The binder covers one face of ThiS, a small sulfur carrier protein that takes part in thiamin biosynthesis; the version here comes from the Bacteroidota/Chlorobiota group. The covered surface has a greasy floor of neighboring β-strands, bordered by loops and the start of a short helix that supply charged side chains and exposed backbone. All structures and binding changes below are outputs of a computational model; none has been observed in an experiment.

Target, ThiS: MKVRVNSEKYELNDGDRVIALLKRLDLEGKKGFAVAVNAEVVPRSRWSDFLLHEEDEIIIISAAQGG

Starting binder, a 94-residue minibinder: QKRKKAKEKIKKIREEAQRKQRKYKKEGKLNETILPVFMRINILLDEVEDDDDDEEEIEEVLDEILDILNKFATNKGEKVLDELYDEIKKIMEQ

This is the structural model for those sequences.
């Protein structure tokens, strides 16, 4: 299945969850960022069980701009 | 016990933030200005839930959340951010 992450396309396996995407992006285990799927914020506690689907729109932001 | 009570407040605040986000998304009022605010708040909520911080450290993070909400609420008069600010203040004062 294909998803978009910050406007770039990524190919994942069917049934992948947010955590699988984060492993692909080398973000697993890192702190200071947030994930939204189709404009729904997904808390860190839900990354392992939040299912991704074909054409999902994913936004990832970091806290570096926090103030 | 004070730390336990502070962690319970964090849980309530996360639930309220999710409720507001879902309500305003359903009503078509969640725009490109508001979504990043909810995402930044989530970073801070995840930080305090994962760390073994004491009550003072947790309160500092909650104050930072309120500062974020106040800044963005005044930019465009976004009522959802004002409402969330008020609800978080109520929870912190419990």
């Amino acid at each position: 299945m294909k998803v978009r992450v910050n406007s770039e396309k990524y190919e994942l396996n069917d049934g992948d969850r947010v955590i699988a995407l984060l492993k692909r992006l080398d973000l697993e285990g890192k702190k200071g960022f947030a994930v939204a799927v189709n404009a729904e914020v997904v808390p860190r506690s839900r990354w392992s069980d939040f299912l991704l689907h074909e054409e999902d729109e994913i936004i990832i932001i970091s806290a570096a701009q926090g103030g | 016990q004070k730390r336990k009570k502070a962690k319970e407040k964090i849980k309530k605040i996360r639930e309220e933030a999710q409720r507001k986000q879902r309500k305003y998304k359903k009503e078509g009022k969640l725009n490109e200005t508001i979504l990043p605010v909810f995402m930044r708040i989530n970073i801070l909520l995840d930080e305090v839930e994962d760390d073994d911080d004491d009550e003072e450290e947790i309160e500092e993070v909650l104050d930072e959340i309120l500062d974020i909400l106040n800044k963005f609420a005044t930019n465009k008069g976004e009522k959802v951010l004002d409402e969330l600010y008020d609800e978080i203040k109520k929870i912190m004062e419990q």

On the target, the floor consists of F33, A34, V35 and A36 on one strand and I59, I60 and I61 on another. Around it lie K31 and G32, the N38–V41 loop, P43, and R44 on the helix. E40 is the acidic spot on this rim, while K31 and R44 are basic.

Two binder helices do the work in the starting model. On helix 1, Q21 rests against target E40 and V41, R22 forms a salt bridge with E40, and K25 hydrogen-bonds to the backbone of N38. On helix 2, M39 and I43 cover the floor, L35 contacts A39, N42 contacts V41, and D46, D50 and D51 face the basic residues. This design is the first template; a mutant replaces it only when predicted to bind better.

### Trial 1: D50E

Were the binder to take on D50E, the predicted result would be no real change in binding. In the template, D50 on helix 2 forms a salt bridge with target R44. E50 keeps that bridge and also lies against the R44 side chain. The substitution preserves the negative charge, which probably accounts for the similar result. The template stays as it was.

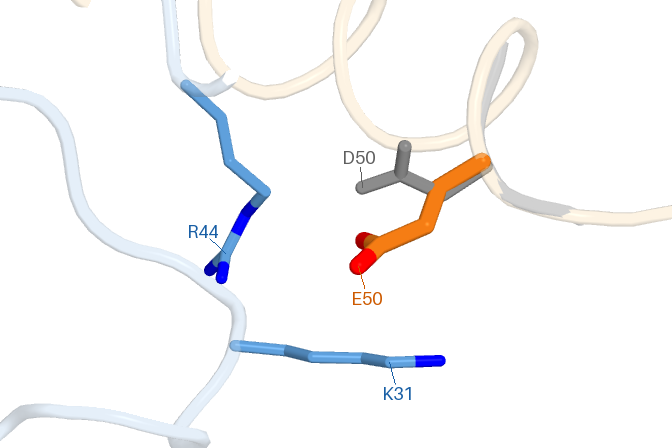
Close-up of D50E with target residues K31 and R44; the old side chain is gray, the new one orange and the target blue. Here and below, any dashes link polar atoms that lie close in one sampled model; the discussion ignores those that don't recur across predictions.

### Trial 2: K25R

By the model's reckoning, the K25R mutant is about as good a binder as the template. K25, on helix 1, hydrogen-bonds to the backbone of target N38 and touches A39. R25 does both as well. Both side chains are long and positively charged, so the exchange is plausibly a conservative one here. K25 is retained.

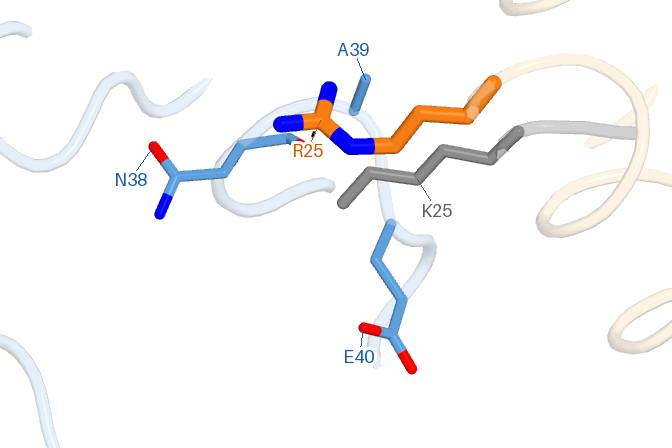
Close-up of K25R with target residues N38, A39 and E40.

### Trial 3: D50F

The D50F mutant is built from the template. Toward the target, it is predicted to be neither clearly stronger nor weaker. F50 gives up the salt bridge with target R44 but lies against the same side chain, while binder R14 loses its contact with P43. The new aromatic contact may offset the lost charge pairing. D50 remains in the template.

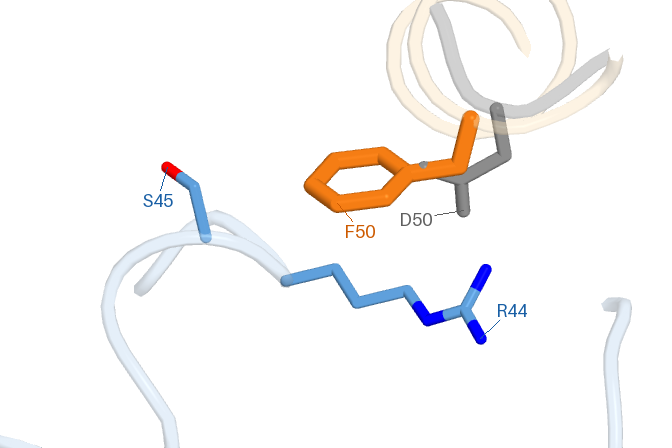
Close-up of D50F with target residues R44 and S45.

### Trial 4: Q21V

Logged: Q21V. Predicted affinity for the target: roughly maintained. Q21, on helix 1, sits against target E40 and V41; V21 is shorter and makes only slight contact with A39. Elsewhere, binder Q18 gains a hydrogen bond to the backbone of V41, and D50 now touches R44. These gains may compensate for what position 21 loses. The mutant is not carried forward.

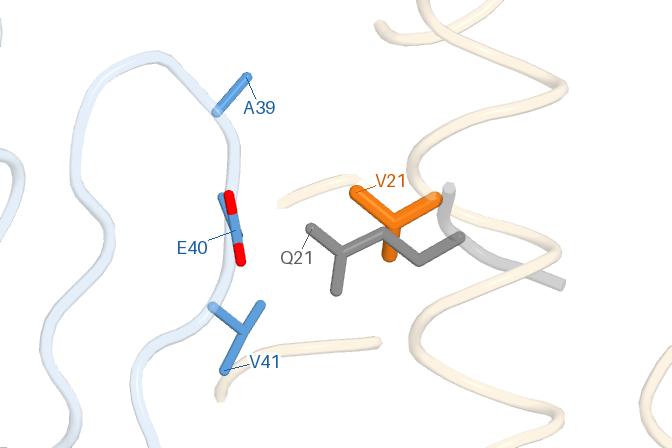
Close-up of Q21V with target residues A39, E40 and V41.

### Trial 5: L35R

Looking at L35R, the predicted binding verdict is strongly unfavorable. L35, on helix 2, places an aliphatic side chain against target A39. The model finds no reliable placement for R35, so no replacement contact can be described. A likely reason is that a long, charged side chain suits this small, nonpolar neighbor poorly. L35 stays.

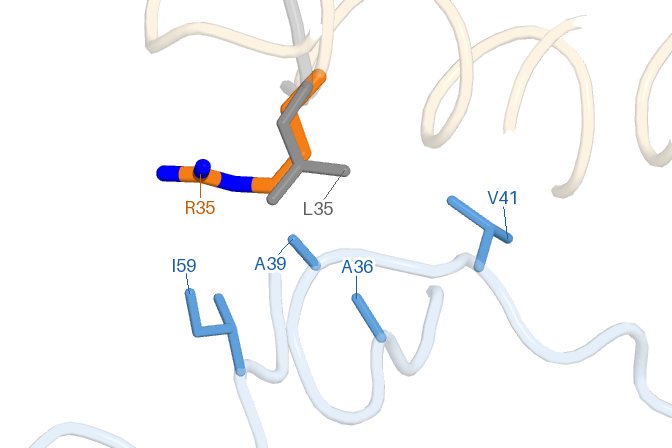
Close-up of L35R with target residues A36, A39, V41 and I59.

### Trial 6: R40L

Were the binder to take on R40L, the predicted result would be a loss of binding. R40, on helix 2, only grazes target I61, whereas L40 settles against it. By contacts alone, a nonpolar side chain meeting an isoleucine looks like a gain, so they do not explain the result. The template keeps R40.

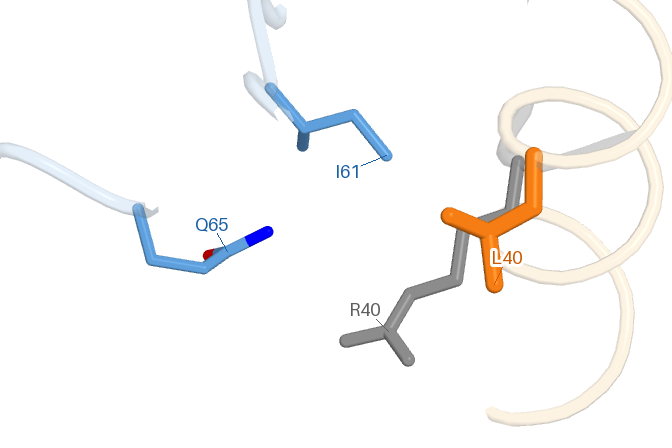
Close-up of R40L with target residues I61 and Q65.

### Trial 7: D46Y

By the model's reckoning, the D46Y mutant is a weaker binder than the template. D46, on helix 2, hydrogen-bonds to the backbone of target R44 and lies against that residue. Y46 leaves R44 and moves onto P43, and binder R14 loses its own contact with P43. The loss of a negative charge beside a basic residue probably contributes. D46 is kept.

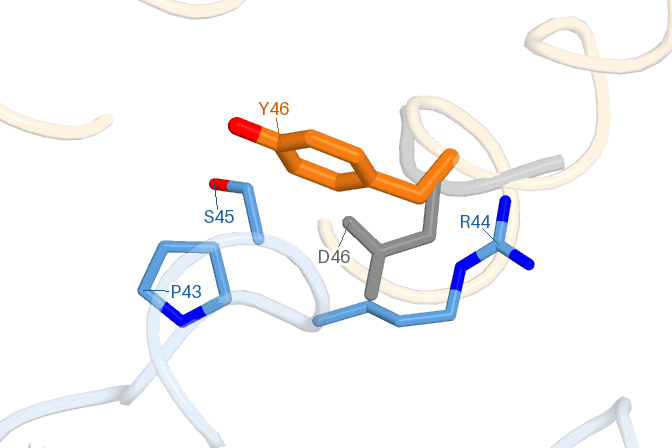
Close-up of D46Y with target residues P43, R44 and S45.

### Trial 8: F72Y

The F72Y mutant is built from the template. Toward the target, it is predicted to be neither stronger nor weaker to any clear degree. Position 72 is on helix 3, and neither F72 nor Y72 has a lasting contact with the target. The substitution adds one hydroxyl to an aromatic ring away from the interface, consistent with little effect. F72 stays in place.

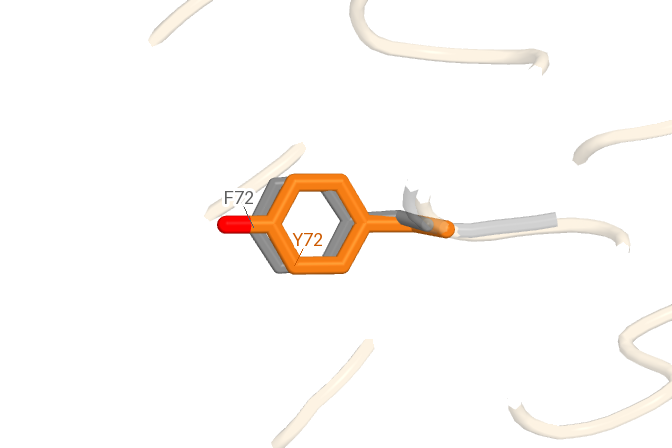
Close-up of F72Y, with no target residue near enough to be drawn.

### Trial 9: R22Y

Logged: R22Y. Predicted affinity for the target: about maintained. R22, on helix 1, forms a salt bridge with target E40. Y22 has no lasting target contact, and neighboring Q21 also loses its hold on E40. The contacts alone would suggest a loss, so they do not explain the near-even result; this salt bridge may contribute little in this template. R22 is retained.

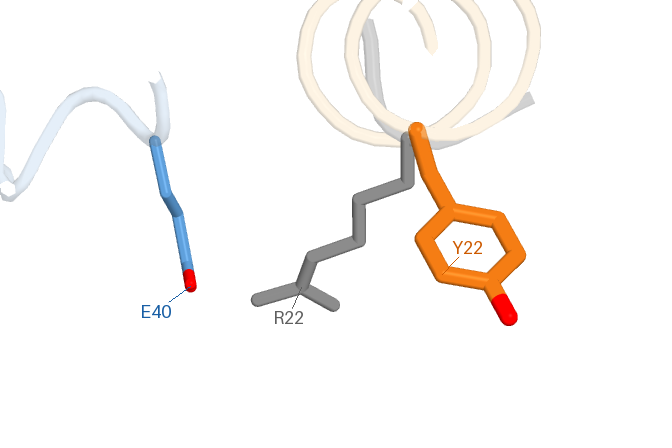
Close-up of R22Y with target residue E40.

### Trial 10: Q21N

Looking at Q21N, the predicted binding verdict is favorable. Q21 merely lies against target E40 and V41, while the shorter N21 hydrogen-bonds to the backbone of A39 and V41. Around it, binder R22 comes to rest on E40, and K25 gains a salt bridge with the same residue. The amide's polar match to exposed backbone probably helps. N21 is carried forward in the new template.

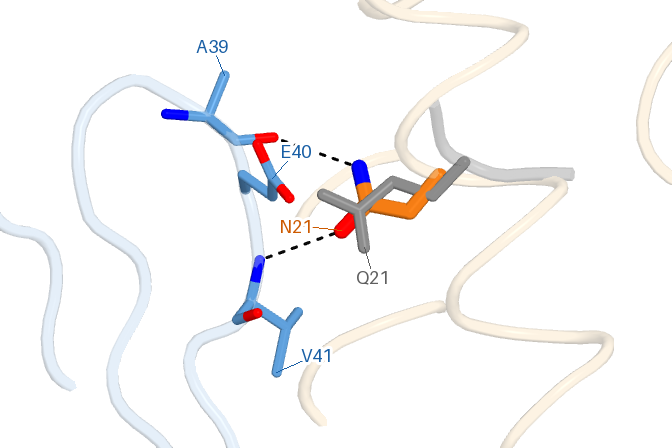
Close-up of Q21N with target residues A39, E40 and V41.

### Trial 11: D50E

Were the binder, now carrying N21, to take on D50E, the predicted result would be no real change in binding. D50 touches target K31 and forms a salt bridge with R44. E50 keeps the bridge and lies against R44, but loses the K31 contact. Retaining the acid's charge again seems sufficient. The template still carries D50.

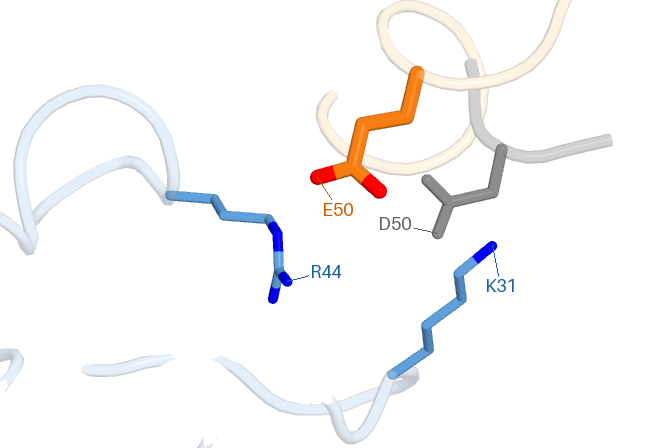
Close-up of D50E in the N21 template with target residues K31 and R44.

### Trial 12: N42Y

By the model's reckoning, the N42Y mutant is a much weaker binder than the template. N42, on helix 2, contacts target V41; Y42 reaches both V41 and P43. Despite this added contact, binder R22 ends up near target R46, placing two positive charges close together. That repulsion, along with the bulk of the tyrosine, may underlie the loss. N42 stays.

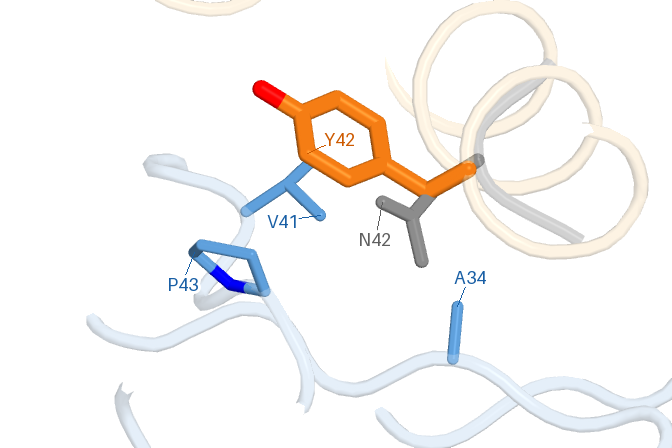
Close-up of N42Y with target residues A34, V41 and P43.

### Trial 13: N21T

The N21T mutant is built from the template. Toward the target, it is predicted to be the weaker binder. N21's hydrogen bonds to the backbone of target A39 and V41 disappear, leaving T21 in slight contact with A39. Binder R22 and K25 also lose their contacts with E40 that arrived with N21. Threonine lacks the amide group, which probably matters here. N21 is kept.

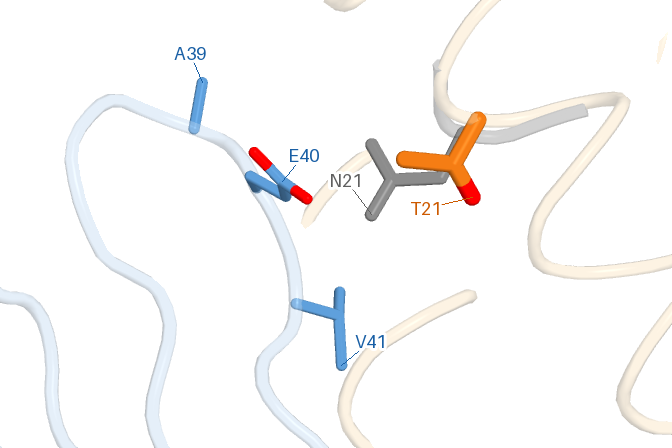
Close-up of N21T with target residues A39, E40 and V41.

### Trial 14: L35I

Logged: L35I. Predicted affinity for the target: improved. L35 touches target A36 and A39; I35 keeps only A39, and binder I43 loses its contact with A63. The interface therefore gains no listed contact, and the contacts do not explain the improvement. What persists is an aliphatic side chain against A39. I35 joins N21 in the new template.

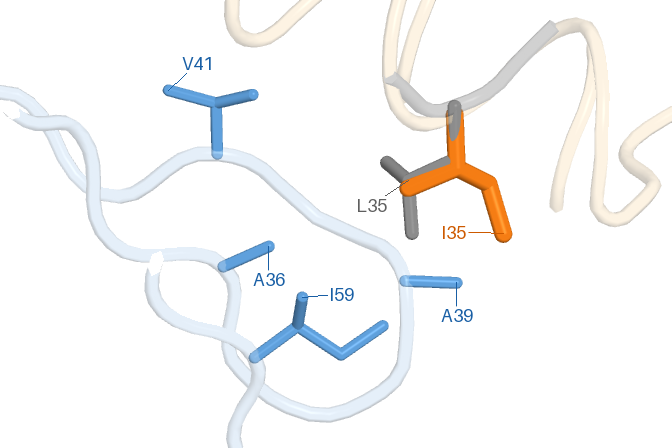
Close-up of L35I with target residues A36, A39, V41 and I59.

### Trial 15: D50E

Looking at D50E in the N21/I35 template, the predicted binding verdict is unfavorable. D50 touches target K31 and bridges to R44, whereas E50 forms salt bridges with both. Binder D46, however, loses its contact with R44. That loss may offset the extra bridge, though the contacts give no firm explanation. D50 stays.

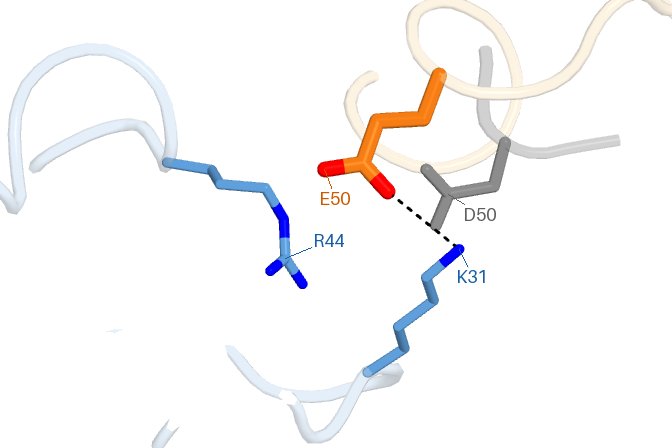
Close-up of D50E in the N21/I35 template with target residues K31 and R44.

### Trial 16: K25R

Were the binder to take on K25R, the predicted result would be no clear change in binding. K25 now hydrogen-bonds to the backbone of target N38 and forms a salt bridge with E40. R25 loses both interactions but lies against A39 and E40, while binder M39 loses its contact with V41. The retained positive charge near E40 may soften these losses. K25 remains.

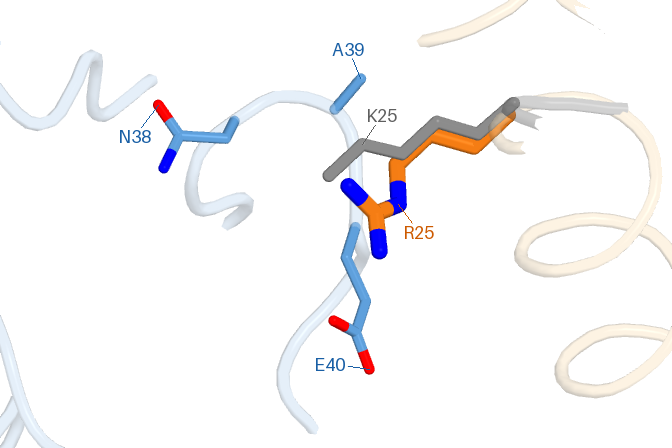
Close-up of K25R in the N21/I35 template with target residues N38, A39 and E40.

### Trial 17: I10A

By the model's reckoning, the I10A mutant is a much weaker binder than the template. Neither I10, on helix 1, nor A10 has a lasting target contact. Elsewhere, binder Q18, P36 and I43 gain contacts with P43, I61 and A63, but D46 and D50 lose theirs with R44, and D50 also leaves K31. Removing a large aliphatic side chain probably disturbs the binder's own packing. I10 is kept.

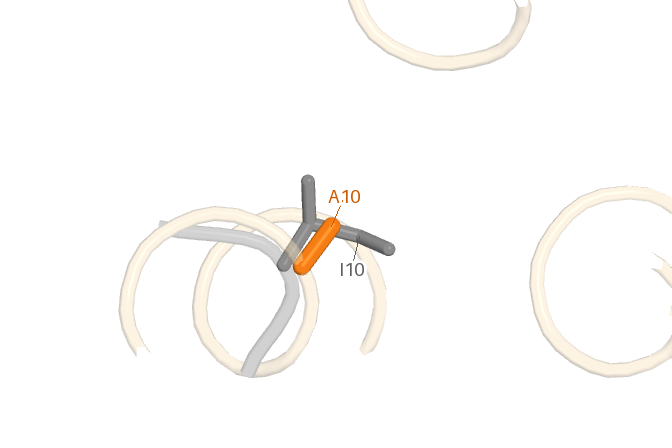
Close-up of I10A, with no target residue near enough to be drawn.

### The final design

The best design is the Q21N/L35I mutant, predicted to bind far better than the starting binder.

Final binder: QKRKKAKEKIKKIREEAQRKNRKYKKEGKLNETIIPVFMRINILLDEVEDDDDDEEEIEEVLDEILDILNKFATNKGEKVLDELYDEIKKIMEQ

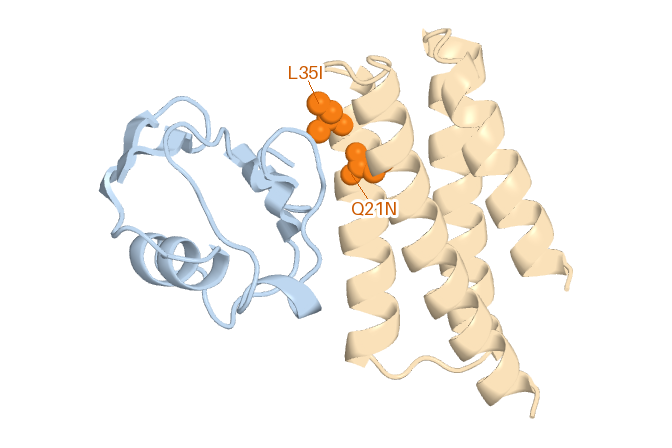
The whole final complex, with the target in pale blue, the binder in pale orange and the side chains that differ from the start as orange spheres.

### What this target wants from a binder

The predictions favor an aliphatic side chain at binder position 35, beside target A39: isoleucine surpasses leucine, and arginine is strongly disfavored. At position 21, they favor asparagine, whose side chain can hydrogen-bond to the backbone of A39 and V41. Glutamine and threonine each fare worse than asparagine, and valine does no better than glutamine.

M39 and I43 cover the nonpolar floor in the final model, so large nonpolar side chains look suitable there, although neither position is tested. N42 is best left alone, since tyrosine is costly despite touching more of the target. R40 is also worth keeping, for reasons the contacts do not show.

Facing R44, an acid at position 46 is preferred to tyrosine. Position 50 is more tolerant: glutamate and phenylalanine match aspartate in the starting template, but glutamate falls behind once N21 and I35 are both present. Near E40, lysine and arginine are interchangeable at position 25, and the charge at position 22 appears dispensable in the starting template. Finally, I10 shows that a residue without target contact can still matter, so a binder's probable internal packing deserves the same care as its interface.